# Two Helices on a Strand Face: Questions on a Binder for Primosomal Replication Protein N

The target is primosomal replication protein N from Betaproteobacteria, a bacterial protein that helps stalled DNA replication restart. The surface covered here is mostly strand. Its middle is greasy, with Met25, Val27, Leu56, Phe77 and Met79, while Arg19, Ser21, Asn91 and Gln93 add polar and charged points. Around it lie the flexible start of the chain (Met1 to Lys5), the loop at Pro22 and Ser23, and a short helical stretch with Asp58 and Lys59.

Target sequence: MSTNKVDLFATITAKEVLRYSPSGMPVLKFSVEHGSEQMEAKNQRRVMLNLDCVVLGDKAVELDQIEVGQTLSLCGFLMNKGVRSKWPVFNVQGFDKN

The binder is a 78-residue minibinder that meets this surface with two helices. In helix 1, Pro16, Gln17 and Phe20 cover Phe77 and its neighbors, Asp10 reaches Ser21 and Met25, and Glu27 meets the start of the target chain. In helix 2, Met52 and Phe56 sit over Met25, and Glu48 lies by Asp58.

Starting binder sequence: SEALRELIEDLEMVLPQIRFTERLLREMRESGEASGEEVRDARNNLREYRSMARNFIRAIREEIRAEARRAGIGPPNQ

Predicted structure:
């Protein structure tokens, strides 16, 4: 039994406006891009991953202060955006600047 | 109502965070491989998410009572 803990180096490509719910929960939706050269047993091209992200609470306020174009170490978990969606969202629970 | 829908959506966003973080803490304790800082960070995250969920549940209750008052069903809020 294991969680789907994900660690990812990624660059912020877009941020939505920082939002506060009626109860005061900060919510930031943003997008990232991960690019790397991934070589498994065969010659592969550059790997590009685009991923939608969400961060809640104090971390959302902190991340909102980081400019588009910055690269971060992100940690969190993946799930589908909704019960009927096959599109993932990265639920970010922590980050570090590099 | 729109207000109630938004509160329920916020609660639904927080619940997976709680579930994941509880499972992560259990795995950290069972494996013993996580650092003290990693455990503290997970505990702090869980505390924050639980606080958010409690606030949303309270706000949902308040909105239900307000809707009931507008419809003349529940006791007035004094």
């Amino acid at each position: 039994m294991s969680t789907n803990k994900v660690d990812l180096f990624a660059t912020i490509t877009a941020k939505e406006v920082l939002r506060y719910s009626p109860s005061g929960m900060p919510v930031l939706k943003f997008s990232v891009e991960h690019g790397s050269e991934q070589m498994e047993a065969k010659n592969q091209r550059r790997v590009m991953l685009n991923l939608d992200c969400v961060v809640l609470g104090d971390k959302a306020v902190e991340l909102d202060q980081i400019e588009v174009g910055q690269t971060l170490s992100l940690c969190g978990f993946l799930m589908n955006k909704g019960v009927r969606s096959k599109w993932p969202v990265f639920n970010v629970q922590g980050f570090d600047k590099n | 109502s729109e207000a109630l829908r938004e509160l329920i959506e916020d609660l639904e966003m927080v619940l997976p965070q709680i579930r994941f973080t509880e499972r992560l803490l259990r795995e950290m304790r069972e494996s013993g491989e996580a650092s003290g800082e990693e455990v503290r960070d997970a505990r702090n995250n869980l505390r924050e998410y639980r606080s958010m969920a409690r606030n949303f549940i309270r706000a949902i209750r308040e909105e239900i009572r307000a809707e009931a008052r507008r419809a003349g069903i529940g006791p007035p809020n004094q």

Structures and outcomes alike are computed, not measured: each effect reported below rests on how a structure prediction model rates the interface. Each mutant is compared with the reference, meaning the best design so far. Try to answer each question before reading on.

## 1. N55E

Asn55 sits in helix 2 of the binder and only grazes the target's Ser23. Evaluate N55E: better binder, worse binder, or equivalent?

A worse binder, by prediction, so the reference stays as it is. The model does not settle on a reliable placement for Glu55, and the slight contact it replaces does not explain the loss.

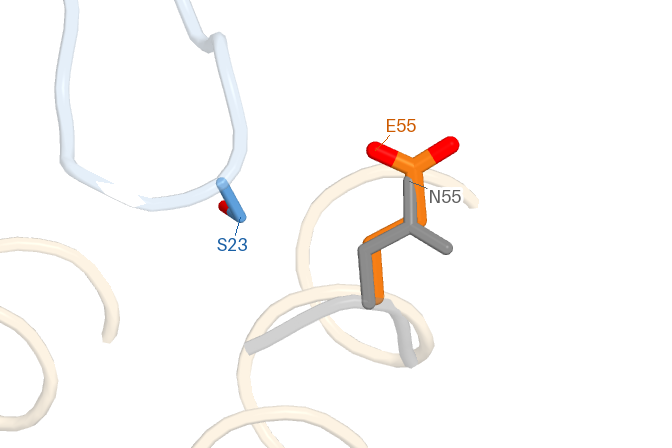
Close-up of N55E with the target's Ser23; old side chain gray, new one orange, target residues blue. Only one of the repeated predictions is pictured each time, with dashes for its possible hydrogen bonds; only those that persist from model to model count as bonds in the text.

## 2. P16Y

Pro16, in helix 1, rests against the target's Phe77 and Met79. You are tempted to drop P16Y from the panel. Would that mean missing a better binder?

No, drop it; predicted binding declines sharply, and the reference is kept. No trustworthy position emerges for Tyr16. Tyrosine is much larger than proline, so it may simply not fit in the space over these two residues.

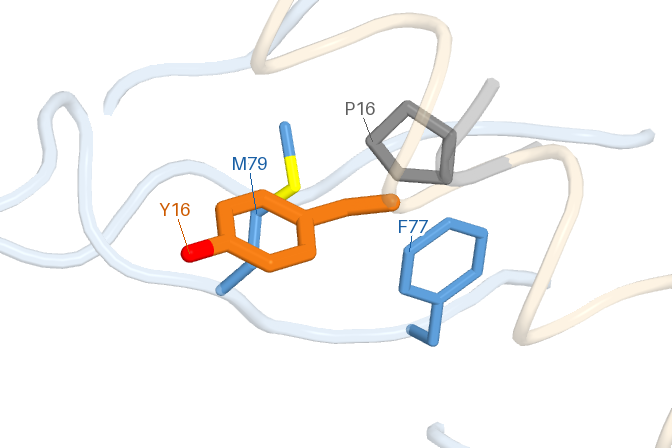
Close-up of P16Y with the target's Phe77 and Met79.

## 3. L24F

Leu24 lies further along helix 1, where it lightly brushes the target's Thr3 and Lys5. How, does the L24F mutant fare against the target compared with the reference?

It is predicted to fare worse, and it is not carried forward. The new ring cannot be placed with confidence. Its extra bulk is a possible cause, since leucine already sits close to the target here.

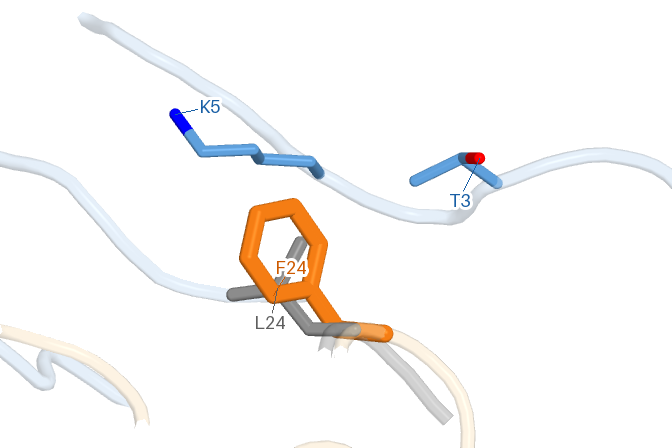
Close-up of L24F with the target's Thr3 and Lys5.

## 4. P16K

Back to Pro16 and its packing on the target's Phe77 and Met79, this time with a lysine. Does P16K push the affinity of the binder up or down?

Down, and by a large margin in the prediction; the reference still stands. The modelled pose is too uncertain to read contacts from. Lysine, like tyrosine, is bigger than proline, and that shared bulk is a plausible reason for both losses.

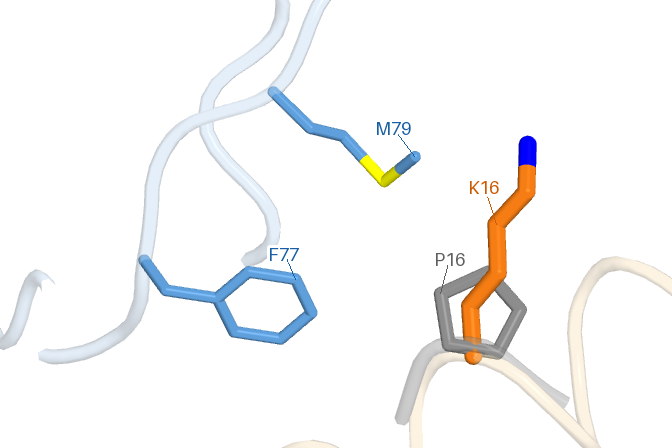
Close-up of P16K, with the mutant laid onto the earlier design's pose, and the target's Phe77 and Met79.

## 5. E6Q, F20L and A59R

Three mutations come together. In helix 1, Glu6 just reaches the target's Pro22, while Phe20 packs broadly over Thr3, Lys5, Phe77 and Gln93. In helix 2, Ala59 has no steady contact. Would ordering this triple mutant give you a better binder than you have now?

No, a far worse binder is expected, and the reference does not change. None of the three new side chains has a dependable placement. Phe20 had the most contact to lose, but nothing here separates its effect from the other two.

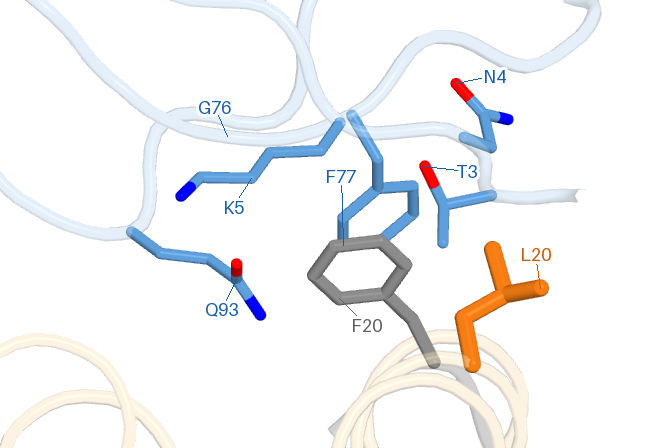
Close-up of F20L with the target's Thr3, Asn4, Lys5, Gly76, Phe77 and Gln93.

## 6. E27T

Glu27, near the end of helix 1, packs on the target's Met1, Ser2 and Thr3. Its side chain also hydrogen-bonds to the backbone of Ser2 and Thr3 and to the Thr3 side chain. Evaluate E27T: better binder, worse binder, or equivalent?

Equivalent, as far as the prediction can tell, so the reference remains. Thr27 keeps only a light touch on Met1 and Thr3. The lost hydrogen bonds seem to add little overall, perhaps because polar groups here can turn to water instead.

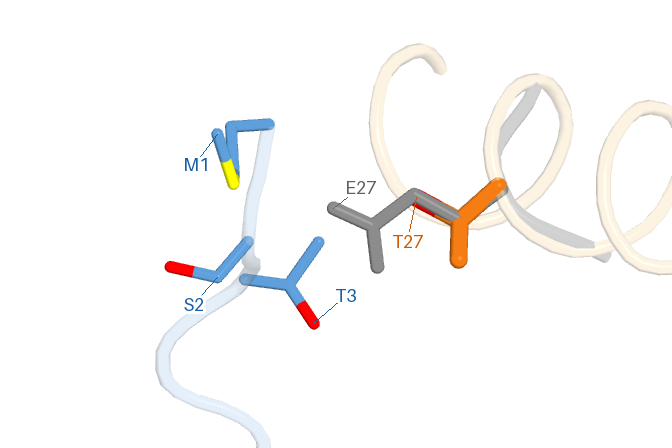
Close-up of E27T with the target's Met1, Ser2 and Thr3.

## 7. N45Y

Asn45, in helix 2, lies within slight reach of the target's Lys59 and Gln93. Suppose you leave N45Y off the list. Do you miss a better binder?

No, leave it off; predicted binding weakens, and the reference holds. Tyr45 has no firm modelled position. The large ring may be too big for a spot where asparagine is already near the target.

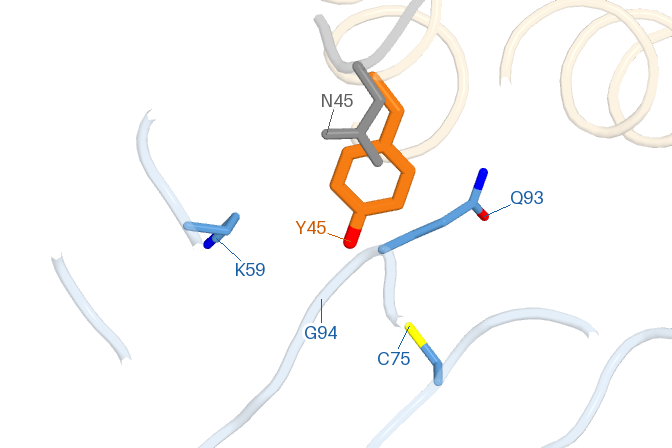
Close-up of N45Y with the target's Lys59, Cys75, Gln93 and Gly94.

## 8. N45D

The same Asn45, beside the target's Lys59 and Gln93, now becomes an aspartate of nearly the same size. How does the N45D mutant compare with the reference?

Much worse, according to the prediction, and it is set aside. A negative charge near Lys59 might have been expected to help. With no reliable pose for Asp45, the contacts leave this result unexplained. It does show that size is not the only thing that matters here.

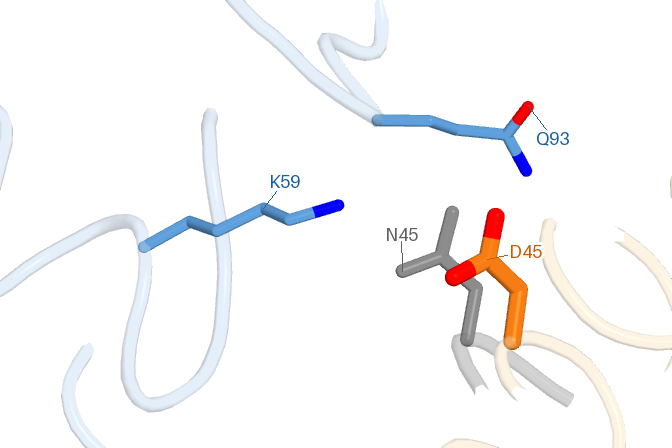
Close-up of N45D with the target's Lys59 and Gln93.

## 9. E27Y

Glu27 still packs and hydrogen-bonds at the target's Met1, Ser2 and Thr3. Would E27Y push affinity up or down?

Down, the prediction says, so the reference is unchanged. Where Tyr27 would sit is unclear. Threonine gave up the same hydrogen bonds at no predicted cost, so their loss alone is a poor explanation; the bulky ring is a likelier one.

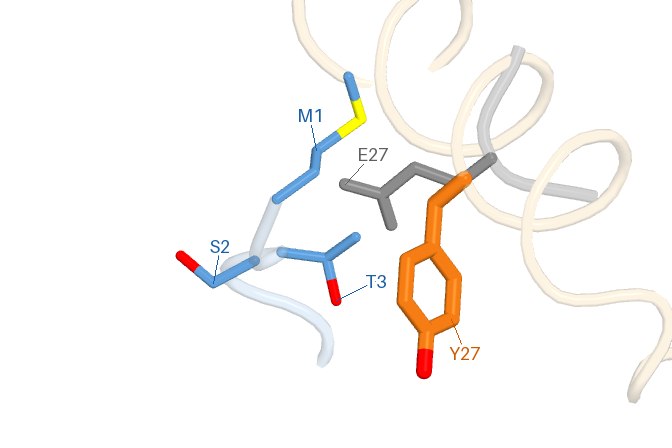
Close-up of E27Y with the target's Met1, Ser2 and Thr3.

## 10. A59K

Ala59, toward the end of the binder's helix 2, makes no steady contact with the target. Would ordering A59K give you a better binder than you have now?

Yes, a better binder is predicted, and this mutant becomes the new reference. Lys59 of the binder only skims the target's Ser23. Elsewhere, Glu6 now packs on Pro22, while Leu7 loses its packing there and Asp10 loses its packing on Ser21. This mixed exchange does not clearly account for the gain.

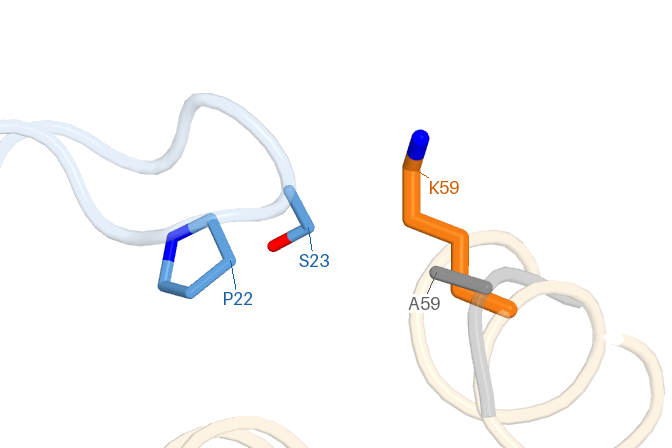
Close-up of A59K with the target's Pro22 and Ser23.

## 11. D10L

In the new reference, Asp10 of helix 1 hydrogen-bonds to the target's Ser21 and packs on Met25. Evaluate D10L: better binder, worse binder, or equivalent?

A far worse binder, by prediction; the reference with A59K stays. Leu10 has no confident placement. Its side chain cannot form a hydrogen bond, so losing the polar link to Ser21 is a reasonable explanation.

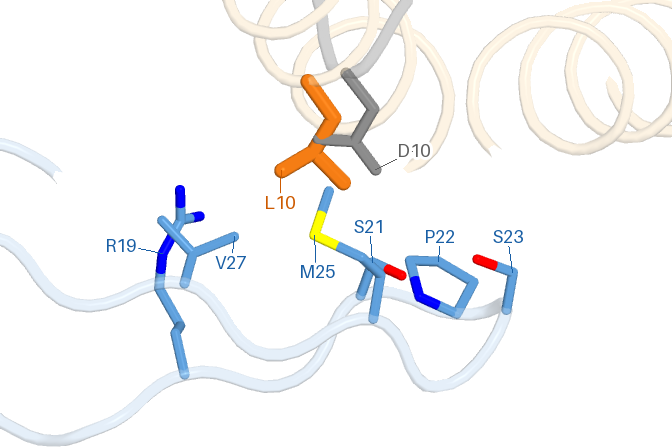
Close-up of D10L with the target's Arg19, Ser21, Pro22, Ser23, Met25 and Val27.

## 12. F56L

Phe56, in helix 2, packs on the target's Ser23 and Met25. Should F56L be dropped from the panel, or would that lose a better binder?

Keep it; predicted binding improves greatly, and F56L joins A59K in the reference. Leu56 packs on the same two residues. Leu7 packs on Pro22 again, and Asp10 gives up its hydrogen bond to Ser21 but packs there and gains a salt bridge with Arg19. Perhaps the smaller side chain lets the helices settle closer to the target.

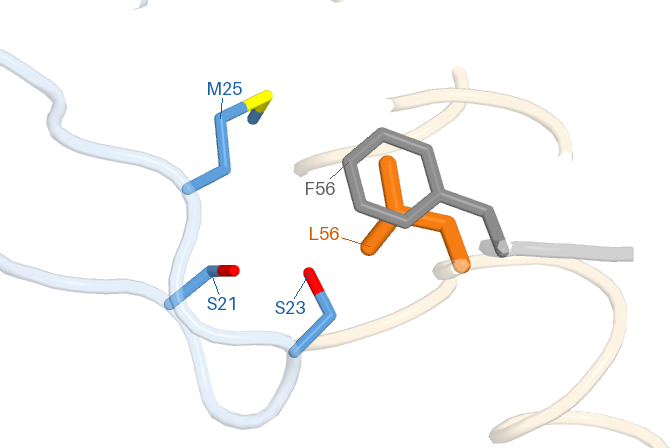
Close-up of F56L with the target's Ser21, Ser23 and Met25.

## 13. N55E, on the new reference

Asn55 still only grazes the target's Ser23, but its neighborhood now contains Leu56 and Lys59. How does N55E fare this time?

About equally, in the prediction, so the reference is kept. Glu55 packs on Ser23, and Val14 gains packing on Leu56 of the target. These small additions bring no predicted benefit. The earlier loss from the same mutation evidently depended on the surrounding design.

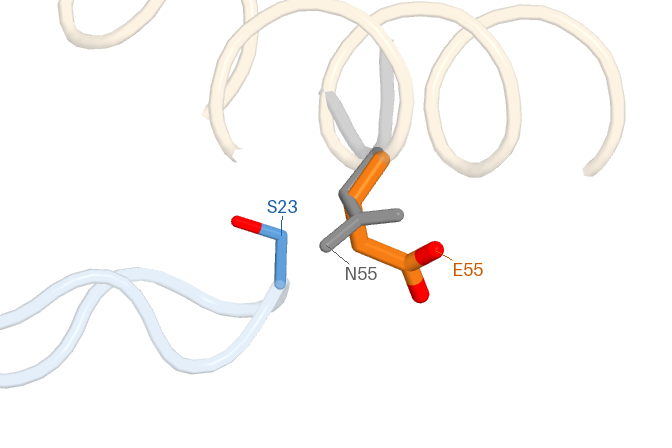
Close-up of N55E, on the new reference, with the target's Ser23.

## 14. F20Y

Phe20 packs on the target's Thr3, Asn4, Lys5, Phe77 and Gln93. Does F20Y move affinity up or down?

Neither direction, it seems from the prediction, and the reference stays. Tyr20 still packs on Phe77 and Gln93 but no longer on the three loop residues, and Glu27 loses its hydrogen bonds to Thr3. Keeping an aromatic ring against Phe77 may be what preserves the balance.

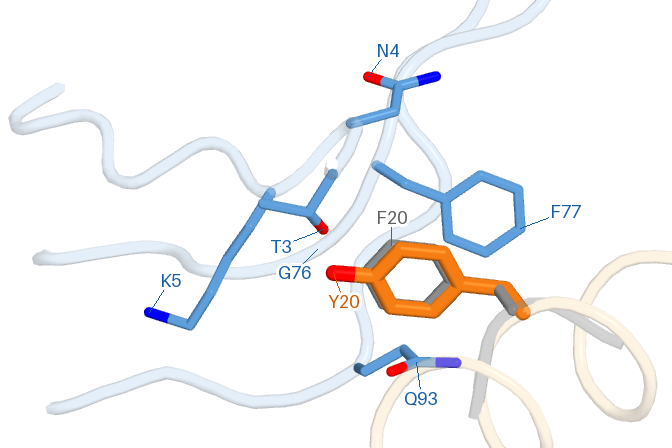
Close-up of F20Y with the target's Thr3, Asn4, Lys5, Gly76, Phe77 and Gln93.

## 15. E27K

In this reference, Glu27 packs on the target's Ser2 and Thr3 and hydrogen-bonds to Thr3, both backbone and side chain. Would ordering E27K give you a better binder?

No, an equivalent binder is expected, and nothing is carried forward. Lys27 makes only faint contact with Met1 and Thr3. As with threonine, the hydrogen bonds vanish without a predicted penalty, which suggests that this edge contributes little.

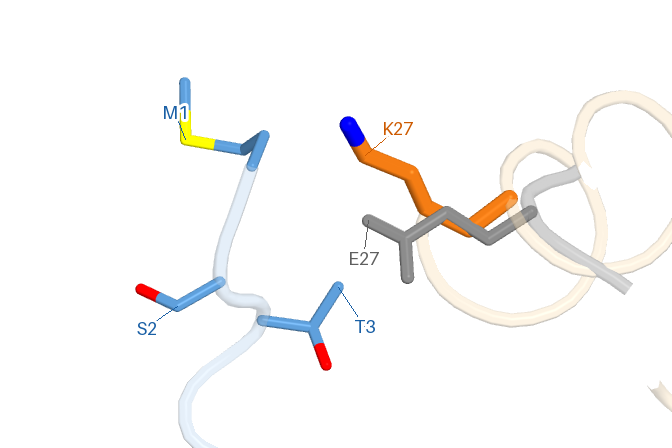
Close-up of E27K with the target's Met1, Ser2 and Thr3.

## 16. A3M, Q17N and D41E

Three mutations arrive at once. Ala3 in helix 1 and Asp41 in helix 2 have no steady contact. Gln17, in helix 1, packs on the target's Leu56, Phe77 and Asn91 and hydrogen-bonds to Asn91 and Gln93. Evaluate the triple mutant: better binder, worse binder, or equivalent?

A better binder, by prediction, and all three mutations enter the reference. Met3 packs on Pro22, and Glu41 forms a salt bridge with the target's Lys59. Asn17 keeps its packing on Phe77 and its hydrogen bond to Gln93 but loses the rest. The new contacts at the two ends may outweigh that loss, though the credit cannot be divided.

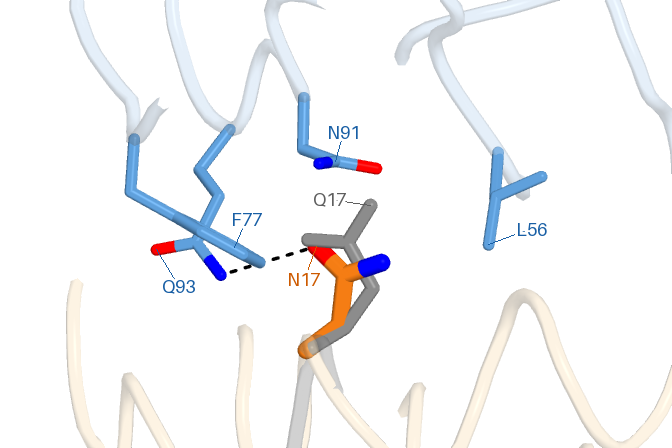
Close-up of Q17N with the target's Leu56, Phe77, Asn91 and Gln93.

## 17. N17D

Asn17 now packs on the target's Phe77 and hydrogen-bonds to Gln93. If you drop N17D, do you miss a better binder?

No, it is predicted to bind about the same, so the reference stands. Asp17 retains both contacts, and Val14 gains packing on Leu56. The two side chains are close in size and both can hydrogen-bond, which fits the even result.

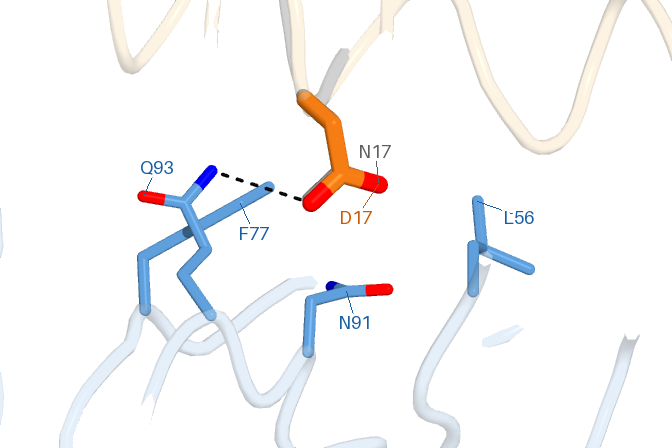
Close-up of N17D with the target's Leu56, Phe77, Asn91 and Gln93.

## Where the design ends up

The best design carries A3M, Q17N, D41E, F56L and A59K, and is predicted to bind far better than the starting one.

Final binder sequence: SEMLRELIEDLEMVLPNIRFTERLLREMRESGEASGEEVREARNNLREYRSMARNLIRKIREEIRAEARRAGIGPPNQ

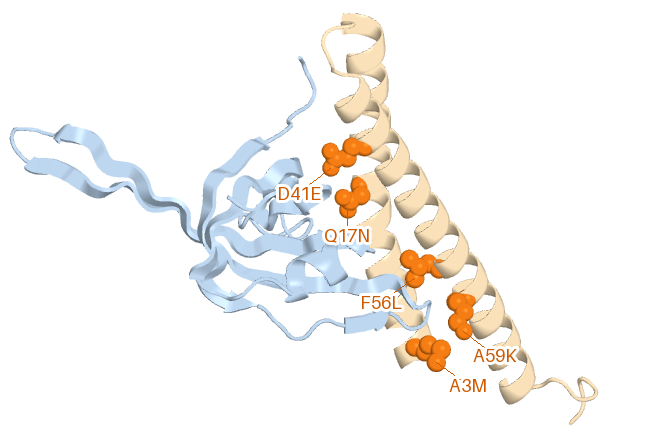
The whole final complex, target pale blue and binder pale orange, with the side chains that differ from the start as orange spheres.

## What this target wants from a binder

Over the greasy center, the predictions favor compact side chains that fit. Proline at 16 suits Phe77 and Met79, and both larger replacements cost a great deal. Leucine at 56 is strongly preferred to phenylalanine against Ser23 and Met25. At 20, an aromatic ring over Phe77 and Gln93 serves well with or without a hydroxyl; leucine there was tried only within a poor triple mutant, so its own effect is unknown.

At the polar points, keep aspartate at 10, which faces Ser21 and Arg19; leucine is predicted to be far worse. A small polar residue at 17, asparagine or aspartate, holds Phe77 and Gln93. Asparagine at 45 is better left alone, since both tyrosine and aspartate are predicted to do harm.

The edges are more forgiving. Position 27, beside the start of the target chain, accepts glutamate, threonine or lysine, but not tyrosine. Leucine at 24 is preferred to phenylalanine. Lysine at 59 is predicted to help for reasons the contacts leave open, and glutamate at 55 is harmful or neutral depending on its surroundings. Methionine at 3, near Pro22, and glutamate at 41, paired with the target's Lys59, look promising, but they were tried only together with Q17N.

Above all, avoid adding bulk where the helices already sit close to the target, and avoid replacing the aspartate that faces Ser21 and Arg19 with a greasy side chain.